The target was a DUF1508 domain-containing protein.

Target sequence: MTARKKAKPLPGAITTQKRNDGAGWSWRWLSNKGNVHFHPGPFPTTTAARAAARKWVRDKVLREAPGDDE

Starting nanobody, numbered sequentially along its chain: EVQLVESGGGLVQAGGSLRLFCAASGFTLSSYFVAWLRQAPGKRREWVAYINTDGSTGYADSVRDRFTISRDNAKNTVSLQMNSLKPEDTAIYFCAAYPPFDTTDGYGGSEGPHWGQGTQVTVSS

Computed backbone of the complex, before any changes:
Amino acid sequence: MTARKKAKPLPGAITTQKRNDGAGWSWRWLSNKGNVHFHPGPFPTTTAARAAARKWVRDKVLREAPGDDE
Amino acid sequence: EVQLVESGGGLVQAGGSLRLFCAASGFTLSSYFVAWLRQAPGKRREWVAYINTDGSTGYADSVRDRFTISRDNAKNTVSLQMNSLKPEDTAIYFCAAYPPFDTTDGYGGSEGPHWGQGTQVTVSS
Repeated sequence: MTARKKAKPLPGAITTQKRNDGAGWSWRWLSNKGNVHFHPGPFPTTTAARAAARKWVRDKVLREAPGDDE
Repeated sequence: EVQLVESGGGLVQAGGSLRLFCAASGFTLSSYFVAWLRQAPGKRREWVAYINTDGSTGYADSVRDRFTISRDNAKNTVSLQMNSLKPEDTAIYFCAAYPPFDTTDGYGGSEGPHWGQGTQVTVSS
């Protein structure tokens, strides 16, 4: 078992950006290796966009593709 | 054509400072999300700092409070000020510029990020 006993911080960096059409916010996840995953939204706030991105990282990166966090 | 070039690397003593530059030609860097990443010998590449299009920044824990990323739109550059350097900061440093988001499909097409070829930073003890 390679997992630590306490939760690790989420890998990479989550950022948000206001959409060009003004309809809300998008989010981006930068992996440790420099790959980016983008979700166009729209989310009503940066807080909502960030929360969605955090869920995506947990569900898709940590559970389904653990190597991508690097 | 489109080019991204790092500069400013070199040899510096521990505790010293160095400023790296990332210069773009053929495109306007101010509309791009820009990150610095580094790869030390025997280690995986890791992100170090980013600057978003709105000017907000973020840092990896290992460099927080020692490194500062900034953007100079007039010179079409992004820089990384590195203070209080440690031997552990020794690495090849890369900048990467990520295409602007599009409201219809994410990136402005399928183009990946622009990468520089890297600049070596060596911190001696």

All structures and binding outcomes described here were predicted by computation, and none was measured.

## Step 1

Adding Tyr98→Trp and Pro99→Gly to the binder's CDR3 loop was predicted to weaken binding. Tyr98 had rested against target Leu30, Gly34 and Val36 and hydrogen-bonded to the Gly34 backbone. Tryptophan, which lacks the hydroxyl, kept the packing and reached target Asn35 but lost that bond. Position 99 made no stable contact in either form. Elsewhere, binder Thr53 gained a hydrogen bond to target Gln17, while binder Trp47 lost its backbone pairing with target Asn32. The starting sequence remained the working design.

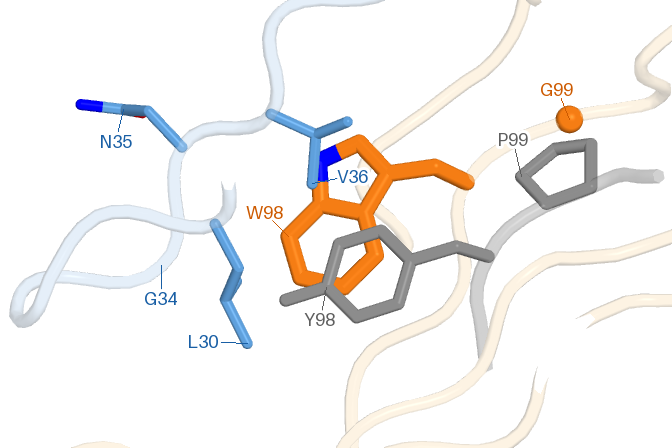
Tyr98→Trp and Pro99→Gly, with old side chains in gray, new ones in orange, and target Leu30, Gly34, Asn35 and Val36 in blue. These views use one predicted model apiece and draw its polar contacts as dashes; only those that persist from model to model count as bonds in the text.

## Step 2

For this binder, Gly108→Ser and Glu111→Ile in CDR3 helped predicted binding. Neither original residue had engaged the target steadily. Ser108 now lay against target His39, while Ile111 packed against target Val36 and formed a backbone hydrogen bond with it. Isoleucine is hydrophobic and favors extended backbones, which may have helped the loop align with this target strand. Both mutations entered the working design.

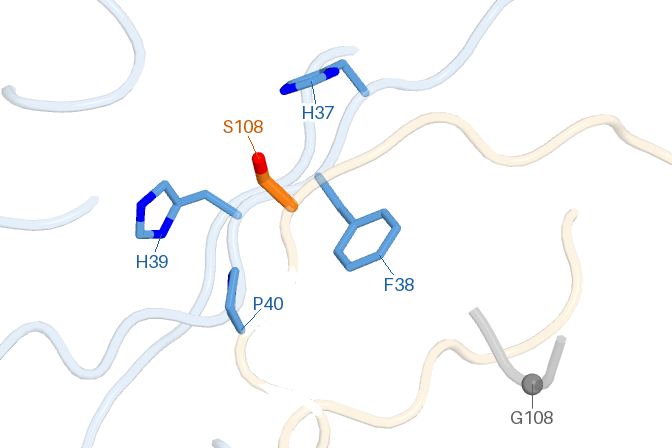
Gly108→Ser beside target His37, Phe38, His39 and Pro40, with the old binder laid onto the new pose.

## Step 3

With Gly109→Ser and Ile111→Asp in CDR3, predicted binding fell. The Gly109 backbone had hydrogen-bonded to target His37 and Phe38, and Ile111 had paired with target Val36. Neither replacement held a stable contact. A side chain at 109 may have disturbed the backbone fit, and a charge at 111 probably suited the nonpolar valine poorly. Neither mutation was kept.

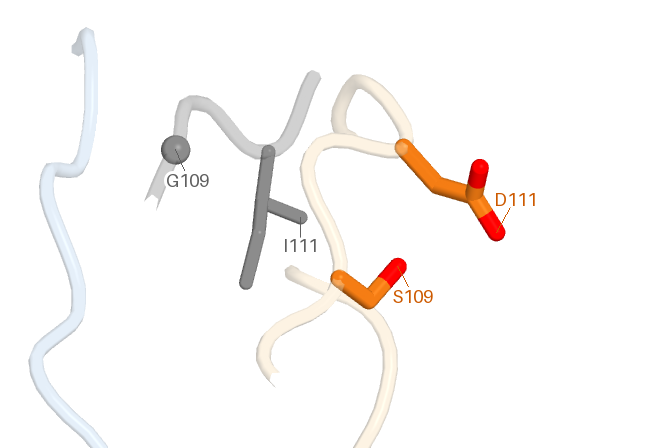
Ile111→Asp and Gly109→Ser, with the old binder laid onto the new pose and no target residue near enough to draw.

## Step 4

Modelled binding to the target dropped with Phe101→Leu and Ile111→Gln in CDR3. Leucine preserved the contact with target Phe38 and added one with target Arg28. Glutamine lost both the packing and the backbone bond to target Val36, making position 111 the likelier cause, although it was not tested alone. The working design was unchanged.

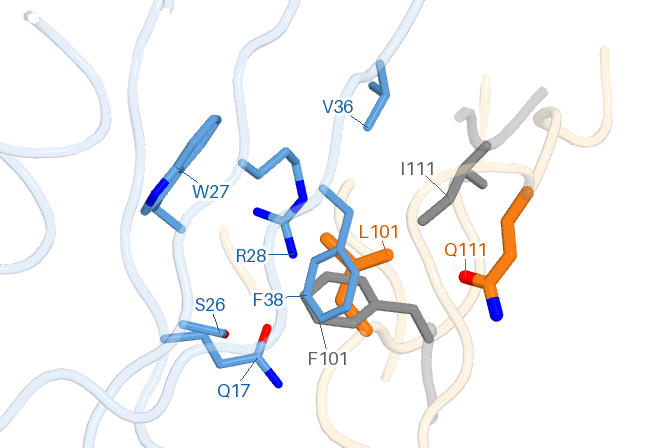
Phe101→Leu and Ile111→Gln, with target residues including Arg28, Val36 and Phe38.

## Step 5

The CDR3 mutations Tyr107→Trp, Ser108→Leu and Ser110→Thr registered a large decline in predicted affinity. Positions 107 and 110, previously peripheral, both gained contact: tryptophan settled against target Phe38, and threonine met target Asn35 and His37, hydrogen-bonding to the latter. However, Leu108 lost target His39, and binder Ile111 no longer packed against target Val36. The bulkier residues may have displaced a loop that already fitted, and all were discarded.

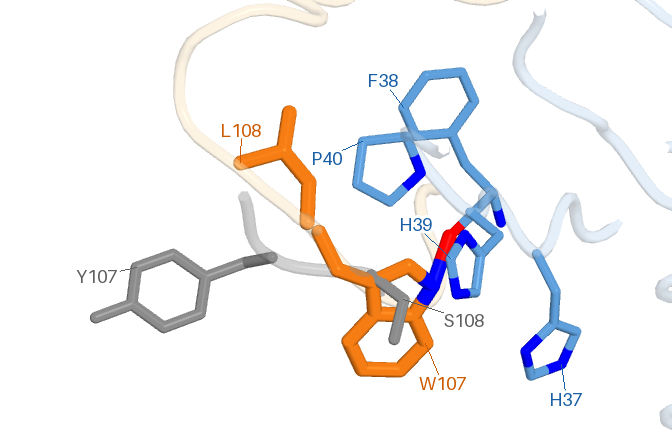
Tyr107→Trp and Ser108→Leu beside target His37, Phe38, His39 and Pro40.

## Step 6

Adding Phe33→Glu in CDR1 and Thr53→Gln in CDR2 was expected to make binding far weaker. Phe33 had covered target Thr15, Arg28 and Leu30, whereas Thr53 only grazed target Gln17. The variant could not be placed reliably, so its contacts were unknown. Replacing an aromatic ring with a carboxylate plausibly removed important packing, despite the positive arginine nearby. The pair was dropped.

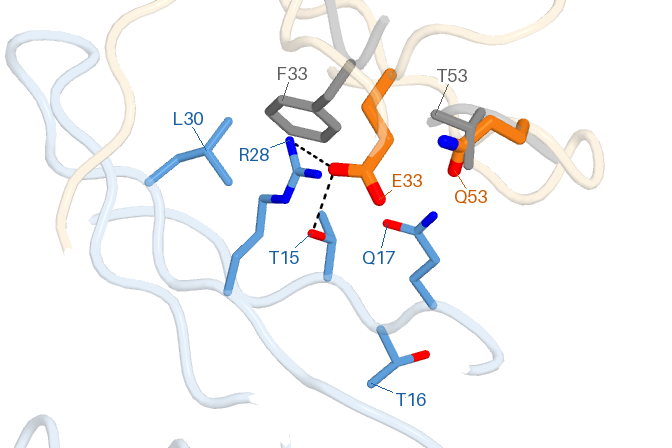
Phe33→Glu and Thr53→Gln, with target Thr15, Thr16, Gln17, Arg28 and Leu30.

## Step 7

Together, Phe33→Gly, Asn52→Gln and Phe101→Ile, one in each CDR, greatly hindered predicted binding. No dependable model of the complex emerged. Glycine removed the ring that had lain against target Thr15, Arg28 and Leu30. Asn52 had sat loosely beside the same patch, and Phe101 had contacted target Phe38. As in step 6, the loss of Phe33 was a plausible but unisolated cause. The working design stood.

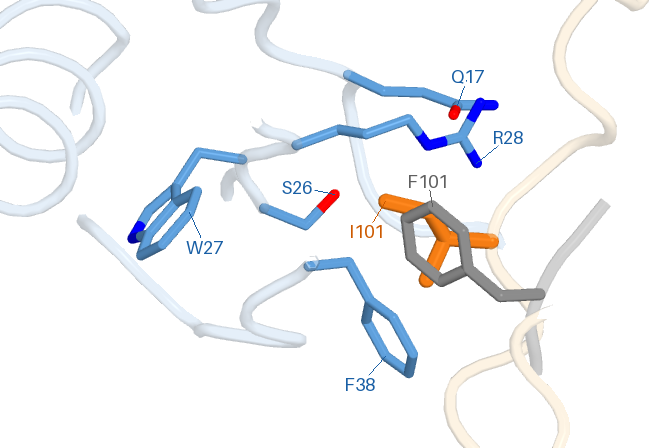
Phe101→Ile, with target Gln17, Ser26, Trp27, Arg28 and Phe38.

## Step 8

With Phe101→His and Ser108→Leu in CDR3, computed binding fell. Histidine kept a ring against target Phe38, but Leu108 again lost target His39, suggesting that this site suited a small side chain. In the framework, binder Arg44 also lost its packing with target Glu70 and a hydrogen bond to the backbone of target Gly67. Neither mutation was retained.

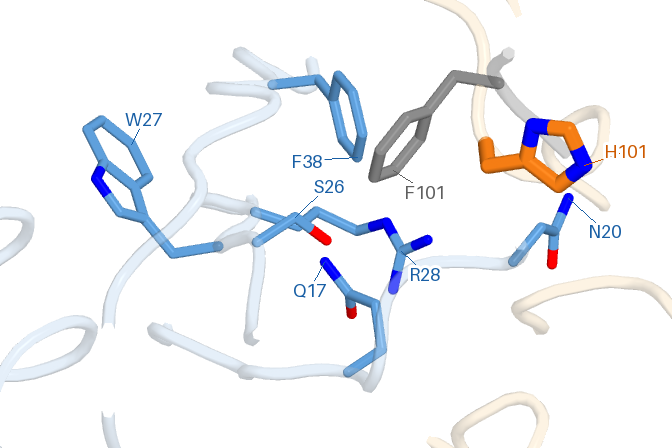
Phe101→His, with target residues including Gln17, Arg28 and Phe38.

## Step 9

Given Phe101→Pro and Asp105→Gly in CDR3, predicted binding rose. Proline maintained the contact with target Phe38, so that contact did not require an aromatic partner. Position 105 had no stable contact before or after. Binder Trp47 gained packing against target Asn32, but that had also occurred in steps 3 and 4, so the contacts did not clearly explain the gain. A rigid proline and a flexible glycine may have favored the loop's bound shape. Both joined the working design.

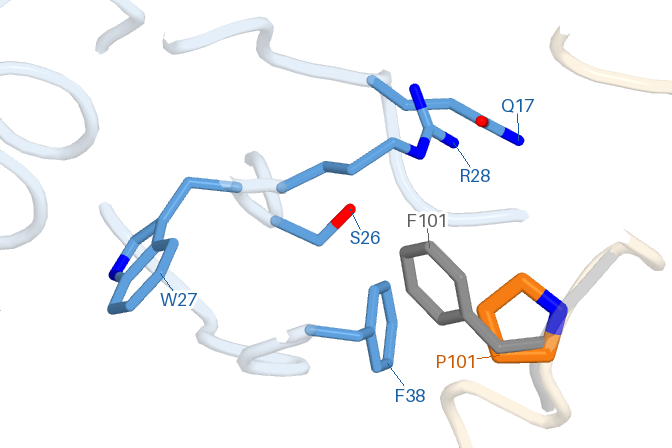
Phe101→Pro, with target Gln17, Ser26, Trp27, Arg28 and Phe38.

## Step 10

The combination of Phe33→Gln, Tyr50→Phe and Tyr107→Ile came out far lower in predicted affinity. Its position on the target was uncertain. Glutamine put a polar group where Phe33 had met target Thr15, Arg28 and Leu30. CDR2 residue Tyr50, which had lain against target Ala13 and Thr15, lost its hydroxyl, while Tyr107 had only brushed the target. Suspicion again fell on position 33, though the other mutations may have contributed. None was kept.

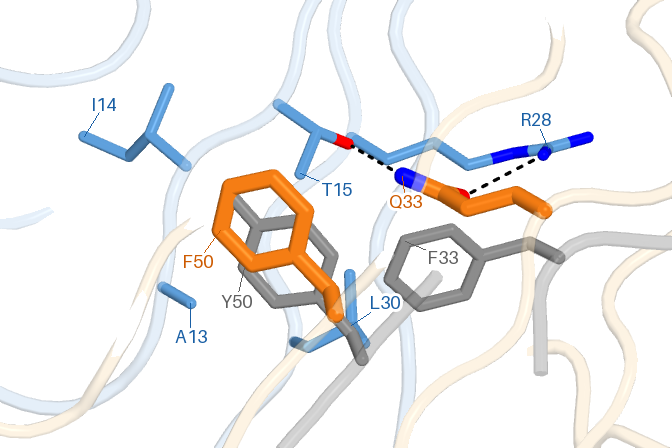
Phe33→Gln and Tyr50→Phe, with target Ala13, Ile14, Thr15, Arg28 and Leu30.

## Step 11

Adding Tyr98→Phe, Thr103→Gly and Gly109→Ser to CDR3 was predicted to make binding much weaker. Phe98 packed against target Leu30, Gly34 and Val36 but had no hydroxyl to bond to the Gly34 backbone. Gly103 lost threonine's contacts with target Arg19 and Phe38, and Ser109 lost the backbone pairing with Phe38. Binder Ile111 also lost its backbone bond to target Val36, and binder Asn52 exchanged its bonds to target Thr16 and Arg28 for one to Thr15. Aromatic packing apparently could not offset these losses, and the set was rejected.

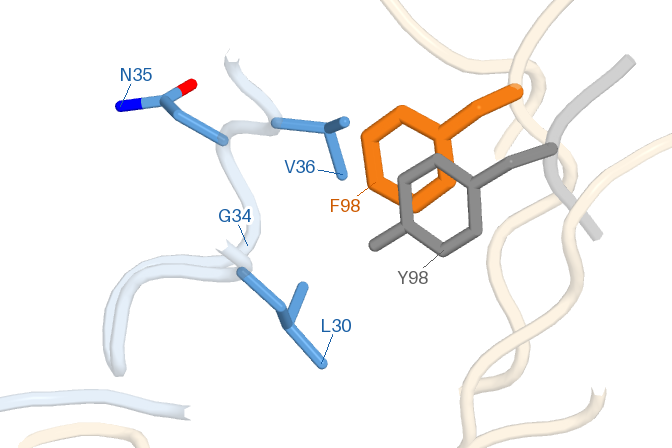
Tyr98→Phe beside target Leu30, Gly34, Asn35 and Val36.

## Step 12

For this binder, Tyr50→Leu, Tyr98→Phe and Tyr107→Asp severely hindered modelled binding. The mutations removed the ring facing target Ala13 and Thr15, deleted the hydroxyl directed at target Gly34, and introduced a charge near the nonpolar target Phe38 and Pro40. Any of these could have mattered, and no reliable bound structure was available to distinguish them. The working design was unchanged.

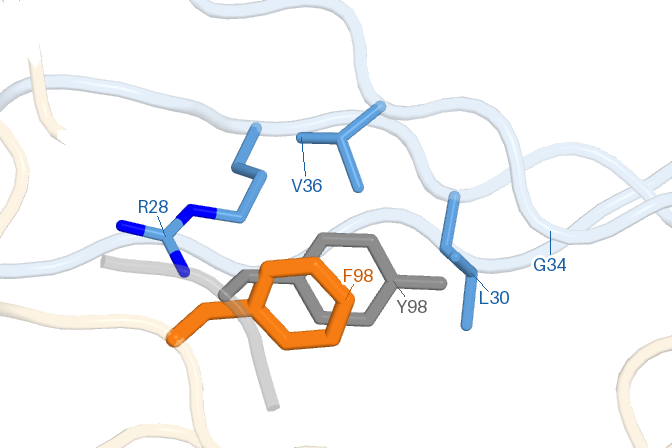
Tyr98→Phe, with target Arg28, Leu30, Gly34 and Val36.

## Step 13

With Tyr98→Trp, Tyr107→Pro and Ile111→Asp in CDR3, predicted binding fell sharply. The binder shifted on the target. Trp98 still touched target Val36 but lost the bond to target Gly34, Pro107 made no stable contact, and Asp111 gave up target Val36 and Phe38. Binder Gly109 also lost its pairing with Phe38. The losses at 98 and 111 echoed steps 1 and 3, suggesting that both positions anchored the loop. Nothing was carried forward.

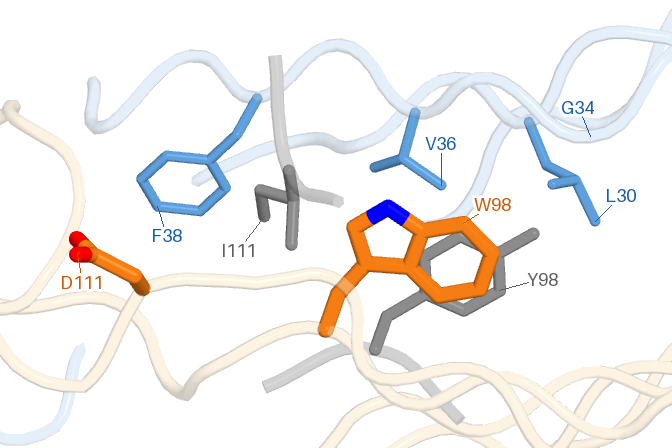
Tyr98→Trp and Ile111→Asp, with target Leu30, Gly34, Val36 and Phe38.

## Step 14

Computed binding dropped steeply given Ala35→Met in CDR1 and Thr53→His in CDR2. Ala35 had only just reached target Leu30, and Thr53 had similarly slight contact with target Gln17. Both replacements were larger and may have crowded the interface or the binder's own side chains, but without a trustworthy model of the complex this remained conjecture. Both were discarded.

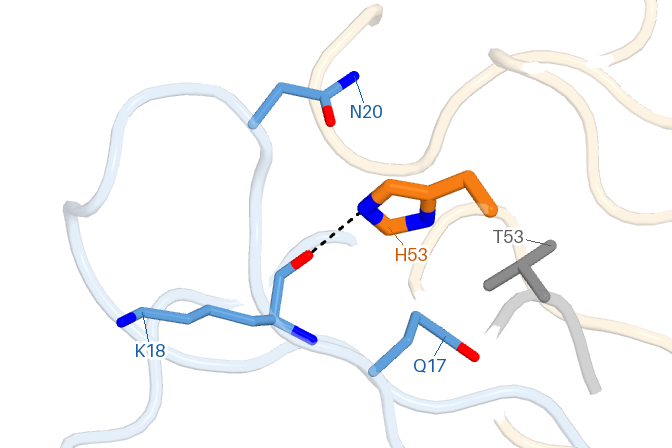
Thr53→His beside target Gln17, Lys18 and Asn20.

## Step 15

For Tyr107→Pro and Ile111→Glu in CDR3, the affinity prediction pointed down. Proline gave up tyrosine's marginal contact with target Phe38 and Pro40. Glutamate, the starting residue at 111, lost isoleucine's packing against target Val36 and Phe38 and its backbone bond to Val36. Binder Gly109 again came unpaired from target Phe38, consistent with a hydrophobic residue at 111 holding the neighboring backbone in place. The pair was not adopted.

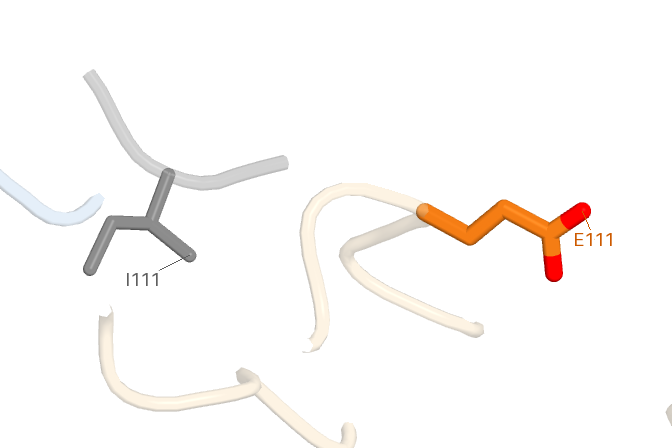
Ile111→Glu, with the old binder laid onto the new pose and no target residue near enough to draw.

## Step 16

Adding Pro101→Ser and Thr104→Asn to CDR3 was expected to leave binding about the same. Serine still contacted target Phe38, while Asn104 lacked threonine's faint contact with target Arg19 and Asp21. Binder Thr103 stopped packing against target Arg19 and Phe38 with no evident net cost, suggesting that this part of the loop was tolerant. The working design kept Pro101 and Thr104.

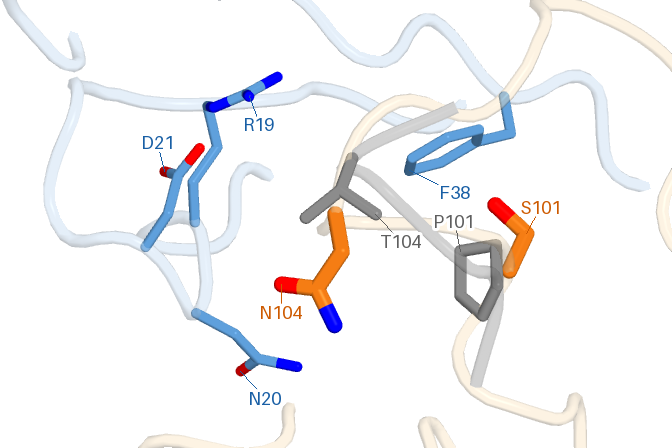
Pro101→Ser and Thr104→Asn, with target Arg19, Asn20, Asp21 and Phe38.

## Step 17

In CDR3, Thr104→Pro, Tyr107→Pro and Gly112→Lys together helped predicted binding. The contacts did not explain this: Pro104 and Lys112 had no stable partner, Pro107 only grazed target Pro40, and binder Thr103 lost its packing against target Arg19 and Phe38. The prolines may have stiffened the loop in a favorable shape. The presence of Pro107 here also suggested that the declines in steps 13 and 15 owed more to the accompanying mutations, which both times removed Ile111. All three mutations entered the working design.

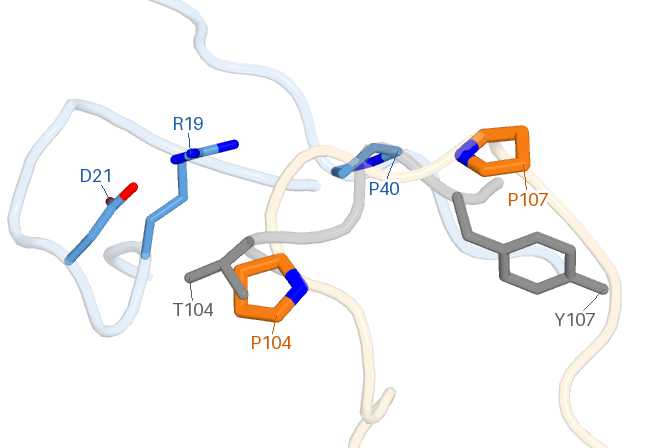
Tyr107→Pro and Thr104→Pro, with target Arg19, Asp21 and Pro40.

## Resulting design

The design from step 17 was the best overall, with a confidently modelled interface and far better predicted binding than the start. It carried Phe101→Pro, Thr104→Pro, Asp105→Gly, Tyr107→Pro, Gly108→Ser, Glu111→Ile and Gly112→Lys, all in CDR3.

Final sequence: EVQLVESGGGLVQAGGSLRLFCAASGFTLSSYFVAWLRQAPGKRREWVAYINTDGSTGYADSVRDRFTISRDNAKNTVSLQMNSLKPEDTAIYFCAAYPPPDTPGGPSGSIKPHWGQGTQVTVSS

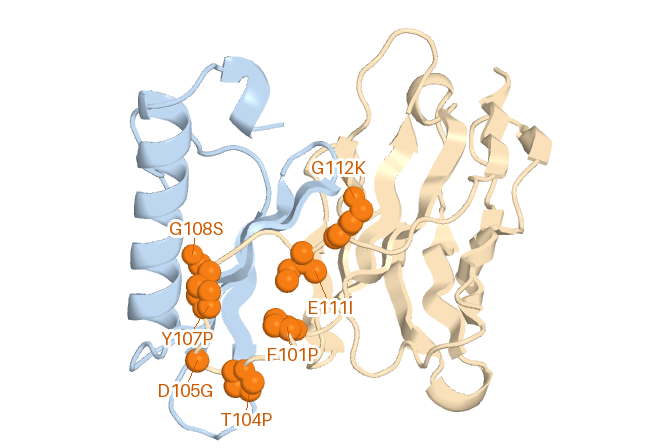
The final complex, with the target in pale blue, the binder in pale orange and side chains that differ from the start as orange spheres.

## What the predictions favored

Because mutations always came in groups, preferences at single positions were inferred. The predictions favored a CDR3 that paired its backbone with the target strand from Val36 to His39. In the binder, this meant a small serine at 108, glycine at 109 and a hydrophobic isoleucine at 111, with tyrosine at 98 offering both a ring to target Val36 and a hydroxyl to target Gly34. Binder position 101 met target Phe38 without needing a large side chain, and prolines at 101, 104 and 107 accompanied gains.

The best design also retained aromatic Phe33 and Tyr50 over the target surface formed by Ala13, Thr15, Arg28 and Leu30, with polar binder Asn52 hydrogen-bonding alongside. Several framework residues took part but were never varied: Trp47 covered target Gly12, Ala13, Leu30 and Asn32, binder Leu37 and Arg45 engaged target Lys33, and binder Arg44 formed a salt bridge with target Glu70.

The predictions disfavored binders that replaced Phe33, Tyr50 or Tyr98, put a polar or acidic residue at 111, placed leucine at 108 or serine at 109, or enlarged positions 35 and 53. New side-chain contacts did not rescue predicted binding when CDR3 loosened its hold on the target strand.